The target is an NAD dependent epimerase/dehydratase family protein from Pseudomonadaceae, and the sequence shown may be only one domain of it.

Target sequence: MRILLVGAGGFIGRHLHAALRAASHRVLASARRPDPAAPGDWCRLDLAELARDPQAFVWPEGVELVINAAGLLSTDGKQLHEVQHRGACALFELAAAHGARVLQISALGAEP

Starting antibody Fv (VH and VL, each numbered sequentially along its own chain): VH: EVQLVESGGGLVQPKGSLKLSCAASGFTFSKYFMNWVRQAPGKGLEWVARIQTKKYNYVTYYADSVKDRFTISRDDSQSMLYLQMNNLKTEDTAMYYCVRGHFNYWGQGTSVTVSS VL: DIQMTQSPASLSASVGETVTITCRASGNDSGSYAWFQQKQGKSPQLLVYNVFALADGVPSRFSGSGSGTQYSLKINSLQPEDFGSYYCQHLSSSGATFGGGTKLEIK

Computed backbone of the complex, before any changes:
Amino acid sequence: MRILLVGAGGFIGRHLHAALRAASHRVLASARRPDPAAPGDWCRLDLAELARDPQAFVWPEGVELVINAAGLLSTDGKQLHEVQHRGACALFELAAAHGARVLQISALGAEP
Amino acid sequence: EVQLVESGGGLVQPKGSLKLSCAASGFTFSKYFMNWVRQAPGKGLEWVARIQTKKYNYVTYYADSVKDRFTISRDDSQSMLYLQMNNLKTEDTAMYYCVRGHFNYWGQGTSVTVSS
Amino acid sequence: DIQMTQSPASLSASVGETVTITCRASGNDSGSYAWFQQKQGKSPQLLVYNVFALADGVPSRFSGSGSGTQYSLKINSLQPEDFGSYYCQHLSSSGATFGGGTKLEIK
């Protein structure tokens, strides 16, 4: 399965990235600042930038599933939540426009 | 397979007009915004114009070098992209490429020569 | 409008060498960055998009990098088929700007 994994550099995202690759899925991982030494295929995606200019992000061909592991309820502060929500909405609208399914990861005590 | 086939290029005198066409196939044309990019002989690439999809109200954007002289348009029912070029100048001499969306598919180009 | 300053304008290297081409953006916005290859007499082809991602079919010896206003394309272990011109691009919802190009010649 061709998967776009958003937020692959975070704690949950790294775990999920490894698990999806171990299951032989073709994963394009994304982060604001991808680590060039990290395994797998990476692209840059910043949800704040996506919210401001969704058409600037080049949609990867053949993506069937988008998993958003970014912008989950972080301990960093509430101000970032609004930007992350707008970015997630832009991501989901792009996924819908390209026929991809979406899966939002919930991290508040592992609840929806 | 995705295909973009440009036509309508040729030799034209300064201040003349020319209309380029691009026939698209192998994808749902109406879902993609489209671009024209040109390349003067021996020179680099220059983006010329963009037209959005119906979802974004067919909004158009132009490079400053062609603004008010060129008009990009599309016909989604026929999967056609157009570039109307008016008041042509010698510096408009170039190969013109039809380019899909985020630049992942390019046609072979059509040549425009503006010369007296 | 974001302007892209690309260097070098030309580059000569041997098969097996590693080369790096760079672009500097005139400003930092929410746009995206890409790299294209153009062989003599052919249309450009997308190599790298969203700074790091390889387009389908592009060999892994190509890699993109960068942040802010500085971006690079690296080609490891040059092959004879890598000869041609390379262009960086800034892309936004309202348009695109290409760098001036780099002609890569194989010694």

The structures and the binding outcomes below are all computed from models of target and binder together; none was measured.

## Design 1: VL Gly31→Val

This substitution put valine in place of glycine in CDR-L1 of the starting antibody. Predicted affinity fell, so the starting antibody remained the best design so far. Gly31 had made only light contact with target Arg44 and Ala56. With Val31 the model no longer settled on a reliable placement of the binder, so no new contacts can be read from it. A likely reason is size: glycine has no side chain, and valine brings a branched one into a spot close to the target.

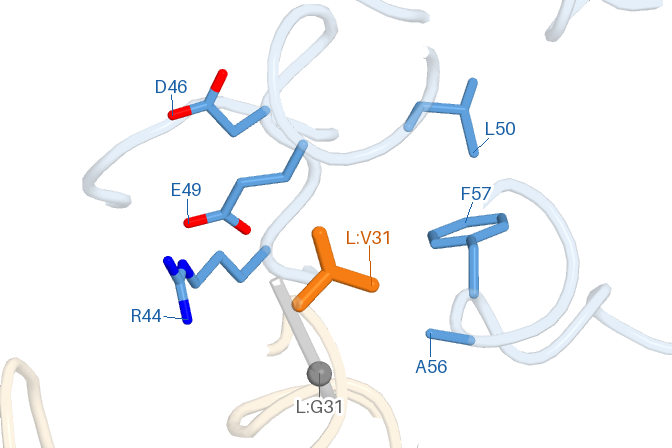
VL Gly31→Val, with the old side chain in gray, the new one in orange and target residues including Arg44, Glu49, Ala56 and Phe57 in blue, the variant laid onto the earlier design's pose. The close-ups each come from a single predicted structure, whose polar contacts are dashed; the text counts only contacts that most of the models share.

## Design 2: VL Ser93→Thr

Here a serine in CDR-L3 became threonine. Predicted binding was essentially unchanged, and the substitution was not carried forward. Ser93 held target Asp53 in two ways, with a hydrogen bond from its backbone and another from its side chain. Thr93 kept both and added some packing against target Gln55. Serine and threonine share a hydroxyl group, which probably explains why the contacts to Asp53 survived. The extra methyl group found a neighbor, but brought no predicted gain.

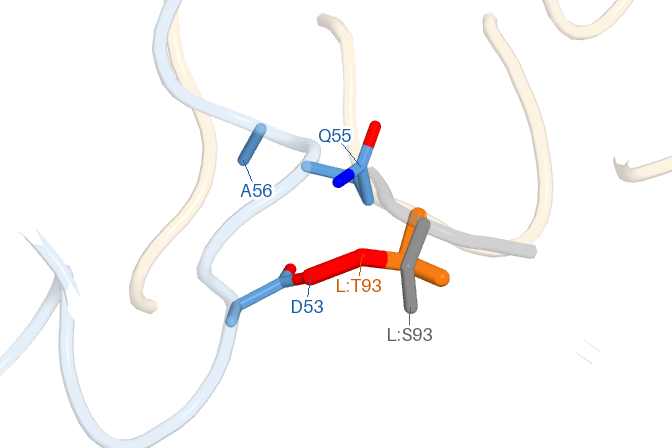
VL Ser93→Thr beside target Asp53, Gln55 and Ala56.

## Design 3: VL Ala53→Pro

In the middle of CDR-L2, alanine was replaced by proline. Predicted affinity dropped by a large margin, and the best design so far stayed as it was. Ala53 had paired with target Trp42, backbone to backbone, while its small side chain rested on target Cys43. The proline variant gave no dependable pose. Proline has no backbone N–H to offer and restricts the shape of the chain, so it was probably a poor fit for a position that works through its backbone.

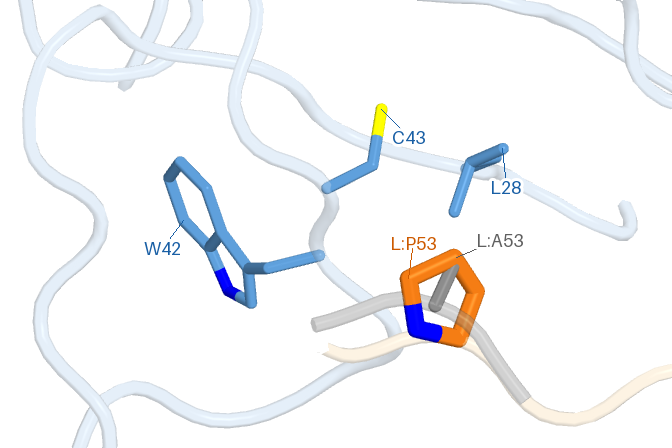
VL Ala53→Pro near target Leu28, Trp42 and Cys43.

## Design 4: VL Phe52→Tyr/Ala55→Arg

Two substitutions were made together in CDR-L2, tyrosine for phenylalanine and arginine for alanine. Predicted binding improved, and the pair was carried forward as the best design so far. Phe52 had packed against target Pro34, Cys43 and Arg44, and Tyr52 covered the same three residues. Neither Ala55 nor Arg55 held a steady contact with the target. The one new contact came from elsewhere in VL, where Tyr71 formed a hydrogen bond with target Arg44. Because the two changes were never separated, the gain belongs to the pair, and the contacts do not show which of them mattered.

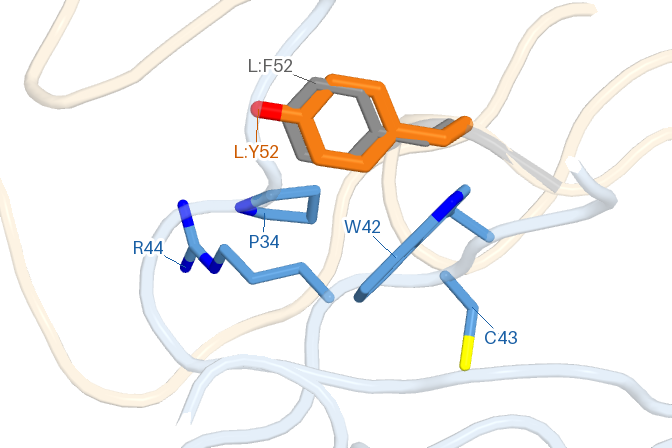
VL Phe52→Tyr near target Pro34, Trp42, Cys43 and Arg44.

## Design 5: VL Tyr49→Val

Tyr49 is a framework residue just ahead of CDR-L2, and here it became valine. The result was a large fall in predicted affinity, and the substitution was dropped. The tyrosine had packed against target Val58 and Pro60; the valine still reached Val58 but lost Pro60. Two VH contacts disappeared as well: the packing of Tyr56 on target Gln55 and the hydrogen bond from Tyr105 to target Glu61. Valine is much smaller than tyrosine and not aromatic, so it probably covered too little of this greasy patch.

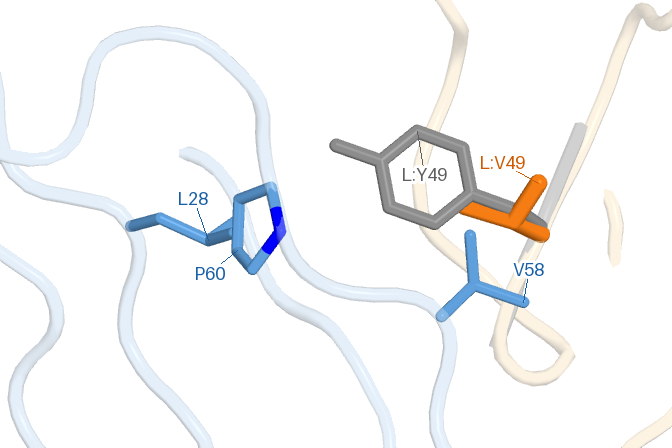
VL Tyr49→Val near target Leu28, Val58 and Pro60.

## Design 6: VL Asn50→Lys

The substitution exchanged asparagine for lysine at the start of CDR-L2. Predicted binding was greatly reduced, leaving the best design so far in place. Asn50 had done several jobs at once. Its backbone paired with the backbone of target Arg44, its side chain formed a hydrogen bond with the backbone of target Val58, and it packed against target Phe57 and Val58. With Lys50 the model could not place the binder with any confidence. The longer side chain was probably too big for a site that asparagine filled closely.

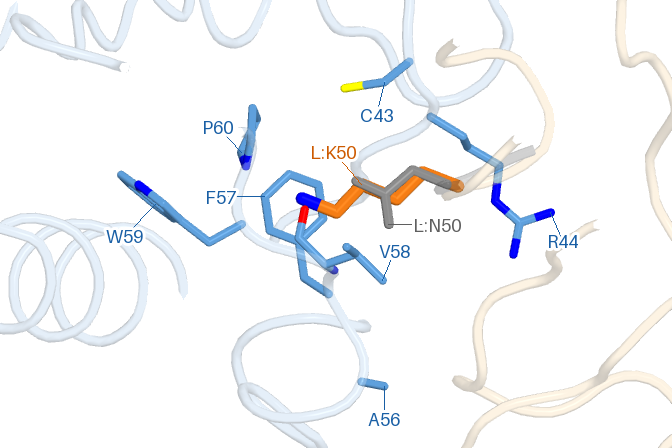
VL Asn50→Lys near target residues including Arg44, Phe57, Val58 and Pro60, the variant laid onto the earlier design's pose.

## Design 7: VL Tyr49→Glu

Position 49 was changed again, this time from tyrosine to glutamate. Predicted affinity fell far below that of the best design so far, which was kept. The packing of Tyr49 on target Val58 and Pro60 was gone, Glu49 had no lasting contact with the target, and the whole binder sat in a different pose. A charged side chain is a poor substitute for an aromatic ring against valine and proline, which offer it nothing to pair with. That mismatch may be what unsettled the original arrangement.

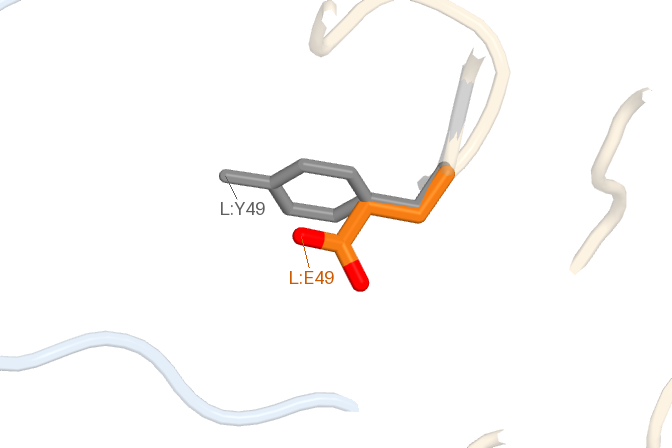
VL Tyr49→Glu, with the old binder laid onto the new pose; no target residue is close enough to be drawn.

## Design 8: VL Ser30→Gly

In CDR-L1, serine gave way to glycine. Predicted binding improved, and Gly30 joined the best design so far. Ser30 had packed on target Glu49 and formed a hydrogen bond with target Arg52. Gly30 lost that bond and only grazed Glu49. On contacts alone this looks like a loss, so the listed interactions do not explain the improvement. The design is a useful reminder that a hydrogen bond seen in a model need not be helping.

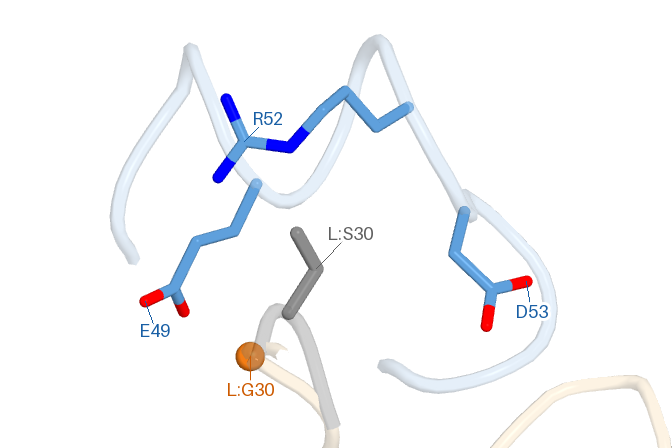
VL Ser30→Gly near target Glu49, Arg52 and Asp53.

## Design 9: VL Ser92→Asn

This substitution placed asparagine where CDR-L3 had a serine, next door to Ser93. Predicted affinity stayed about the same, and the best design so far was not altered. Ser92 touched target Asp53 and Ala56 only lightly, and Asn92 did likewise. Both side chains are polar and uncharged, and neither gained a firm hold, which fits the flat outcome.

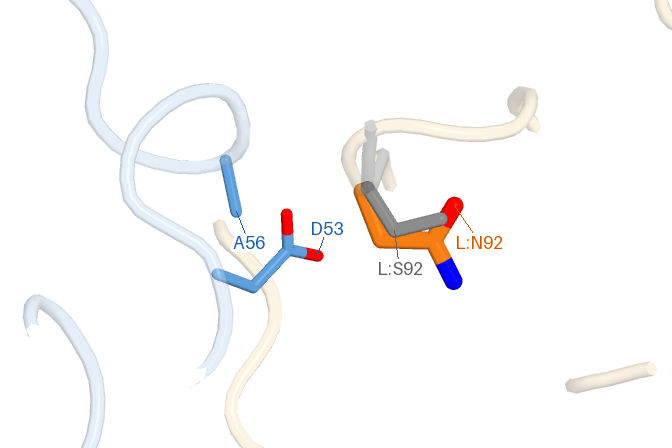
VL Ser92→Asn near target Asp53 and Ala56.

## Design 10: VL Ala53→Tyr/Ser93→Asp

Two substitutions were combined, tyrosine for Ala53 in CDR-L2 and aspartate for Ser93 in CDR-L3. Together they brought a large drop in predicted affinity, and neither was kept. The binder moved to a different pose. Ala53 lost its backbone pairing with target Trp42 and its packing on Cys43, while Tyr53 packed on target Val58 and bonded to its backbone. Ser93 had held target Asp53; Asp93 instead formed a salt bridge with target Arg21, packed on Pro39 and bonded to the backbone of Gly40. Placing aspartate opposite Asp53 would set two negative charges against each other, which may have contributed, but the pair cannot be divided into separate effects.

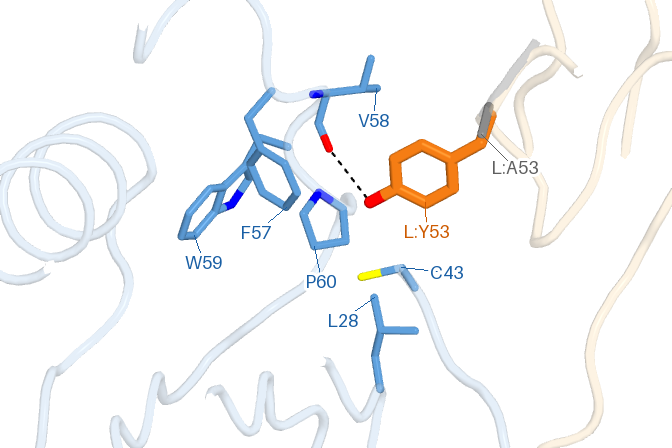
VL Ala53→Tyr near target residues including Trp59, Cys43, Val58 and Pro60, with the old binder laid onto the new pose.

## Design 11: VH Asn104→Tyr

The substitution in CDR-H3 replaced asparagine with tyrosine. Predicted affinity rose, and Tyr104 became part of the best design so far. Asn104 had made a single hydrogen bond to target Glu61. Tyr104 gave that up, but packed against both Val58 and Glu61, and its side chain formed a hydrogen bond with the backbone of target Trp59. The likely advantage is a broad aromatic ring that covers more surface and still carries a polar group.

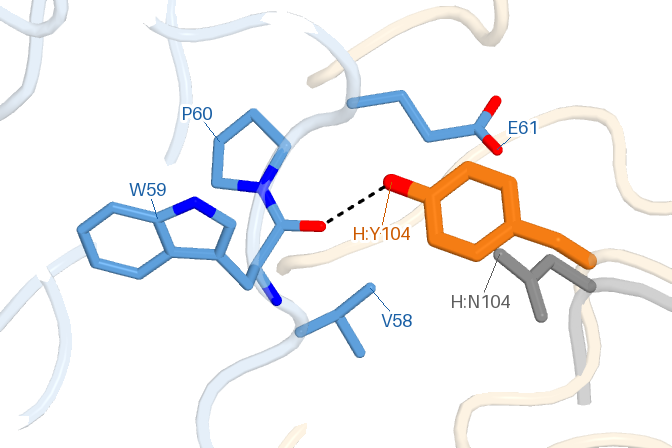
VH Asn104→Tyr near target Val58, Trp59, Pro60 and Glu61.

## Design 12: VH Tyr56→Lys

A tyrosine in CDR-H2 was changed to lysine. Predicted binding was about the same, so the best design so far kept its tyrosine. Tyr56 had both packed on target Gln55 and formed a hydrogen bond with it, whereas Lys56 scarcely reached it. In the new model, VH Phe33 packed on Gln55 instead. That replacement contact may have made up for what the tyrosine had supplied.

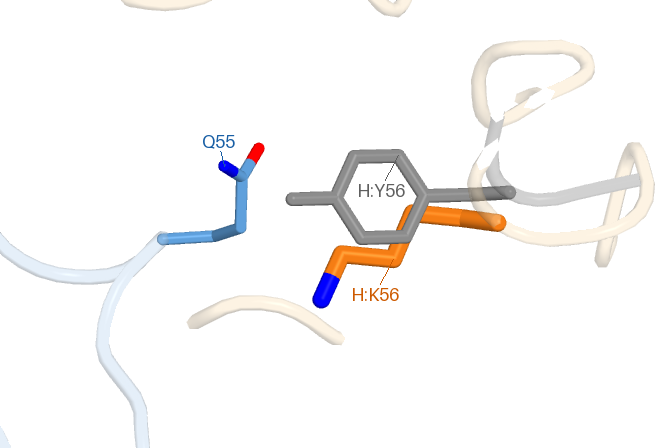
VH Tyr56→Lys near target Gln55.

## Design 13: VL Asn50→Tyr

At position 50 of CDR-L2, asparagine was this time replaced by tyrosine. Predicted affinity suffered a large fall, and Asn50 was retained. Its contacts were the ones described earlier: backbone pairing with target Arg44, a side-chain hydrogen bond to the backbone of Val58, and packing on Phe57 and Val58. Tyr50 left the model without a trustworthy pose. Lysine and tyrosine differ in charge and aromaticity, but both are much larger than asparagine, so size is the simplest shared reason.

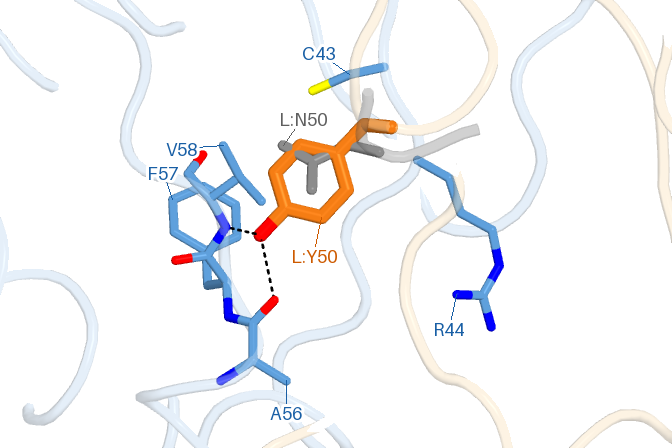
VL Asn50→Tyr near target Cys43, Arg44, Ala56, Phe57 and Val58.

## Design 14: VL Val51→Ala

Still in CDR-L2, valine was trimmed to alanine. Predicted binding was unchanged to any useful degree, and the substitution was not adopted. Val51 had packed on target Arg44, and the smaller Ala51 did so too. VL Ser32 also gained a hydrogen bond to the backbone of target Ala56. The position seems to need little more than a small nonpolar side chain.

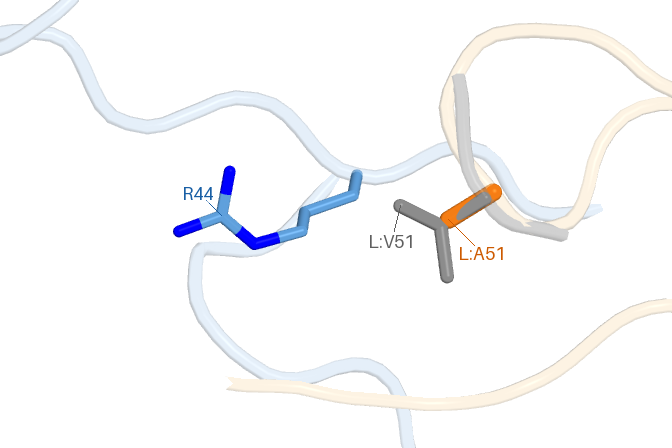
VL Val51→Ala near target Arg44.

## Design 15: VL Tyr49→Val

The valine substitution at framework position 49 was repeated, now in a binder that also carried Gly30 and Tyr104. Predicted affinity fell again, though less severely than before, and Tyr49 stayed. As in the earlier attempt, Val49 kept its packing on target Val58 and lost Pro60. This time no VH contacts were lost with it, which may be why the fall was smaller.

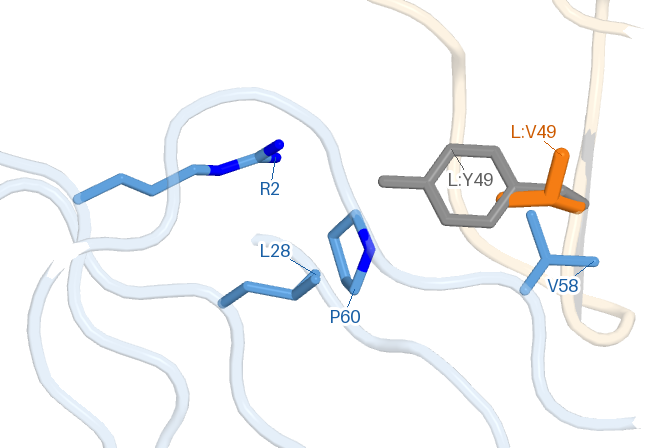
VL Tyr49→Val near target Arg2, Leu28, Val58 and Pro60.

## Design 16: VH Tyr56→Lys/VL Val51→Ala

Two substitutions already seen singly were made together, one in CDR-H2 and one in CDR-L2. Predicted affinity was again about level with the best design so far, which was left as it was. The contacts largely added up: Lys56 only brushed target Gln55, VH Phe33 packed there instead, Ala51 still packed on Arg44, and VL Ser32 bonded to the backbone of Ala56. One salt bridge, between VL Asp56 and target Arg2, was lost without a clear predicted cost.

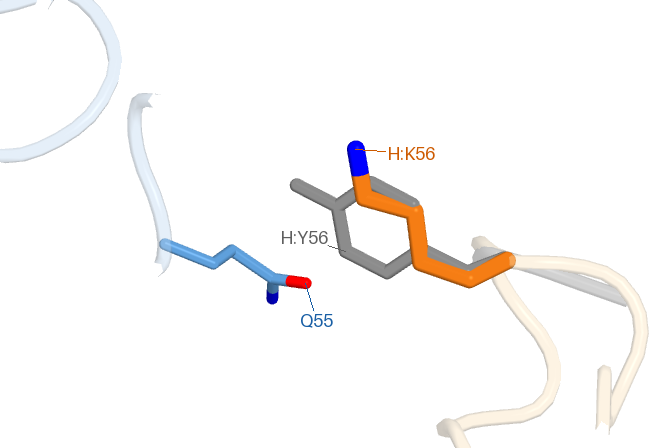
VH Tyr56→Lys near target Gln55.

## Design 17: VH Tyr105→Phe

This substitution in CDR-H3 turned tyrosine into phenylalanine, removing just a hydroxyl group. Predicted binding came out about the same, and the best design so far kept Tyr105. The tyrosine had packed on target Glu61 and formed a hydrogen bond with it. Phe105 cannot make that bond through its side chain, and it touched Glu61 only weakly. The bond therefore appears to add little to the predicted affinity.

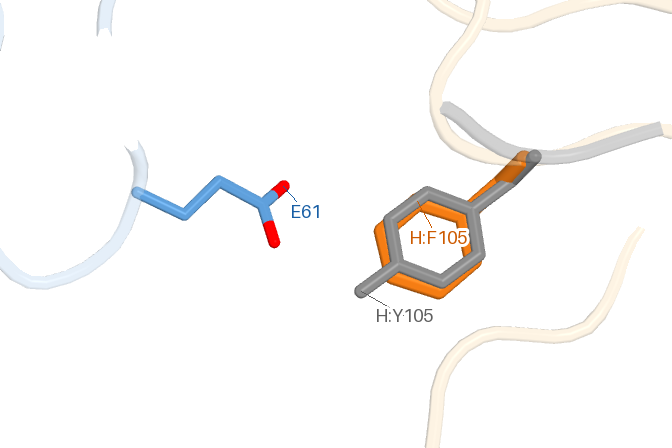
VH Tyr105→Phe near target Glu61.

## The best design overall

The best design was the one reached with VH Asn104→Tyr, which also carried VL Ser30→Gly, Phe52→Tyr and Ala55→Arg. Its predicted affinity was far higher than that of the starting antibody, and its modeled interface was a confident one.

Final sequence: VH: EVQLVESGGGLVQPKGSLKLSCAASGFTFSKYFMNWVRQAPGKGLEWVARIQTKKYNYVTYYADSVKDRFTISRDDSQSMLYLQMNNLKTEDTAMYYCVRGHFYYWGQGTSVTVSS VL: DIQMTQSPASLSASVGETVTITCRASGNDGGSYAWFQQKQGKSPQLLVYNVYALRDGVPSRFSGSGSGTQYSLKINSLQPEDFGSYYCQHLSSSGATFGGGTKLEIK

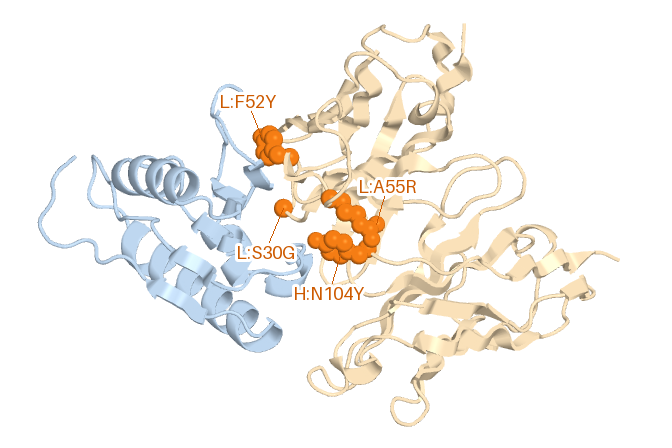
The whole final complex, with the target in pale blue, the binder in pale orange and the side chains that differ from the start as orange spheres.

## What this target wants from a binder

The predictions place the most sensitive part of the interface in and just before CDR-L2. At VL 50 they favor asparagine, which is compact and polar; both larger replacements, lysine and tyrosine, were predicted to be far worse. At VL 53 they favor a small residue with a free backbone. Proline alone was strongly disfavored, and tyrosine also failed, though only alongside a second change. At VL 49 they favor a large aromatic side chain to cover target Val58 and Pro60, since valine fell short twice and glutamate did badly.

In CDR-H3, the predictions favor tyrosine over asparagine at VH 104, where it can pack on Val58 and Glu61. In CDR-L1, they favor glycine at VL 30 and VL 31, although the contacts do not explain the benefit at position 30. Tyr52 and Arg55 in VL are favored as a pair, with their separate shares unknown.

Other positions look forgiving. VL 51 accepted alanine, VL 92 asparagine, VL 93 threonine, VH 56 lysine and VH 105 phenylalanine, all with little predicted change. VL Asp56, which faces target Arg2 and Arg26, suits those positive charges, but it was never itself varied.

What the predictions advise against is added bulk at VL 31 or VL 50, proline at VL 53, and a small or charged side chain at VL 49. Aspartate at VL 93, facing target Asp53, also deserves caution, though it was tried only in combination.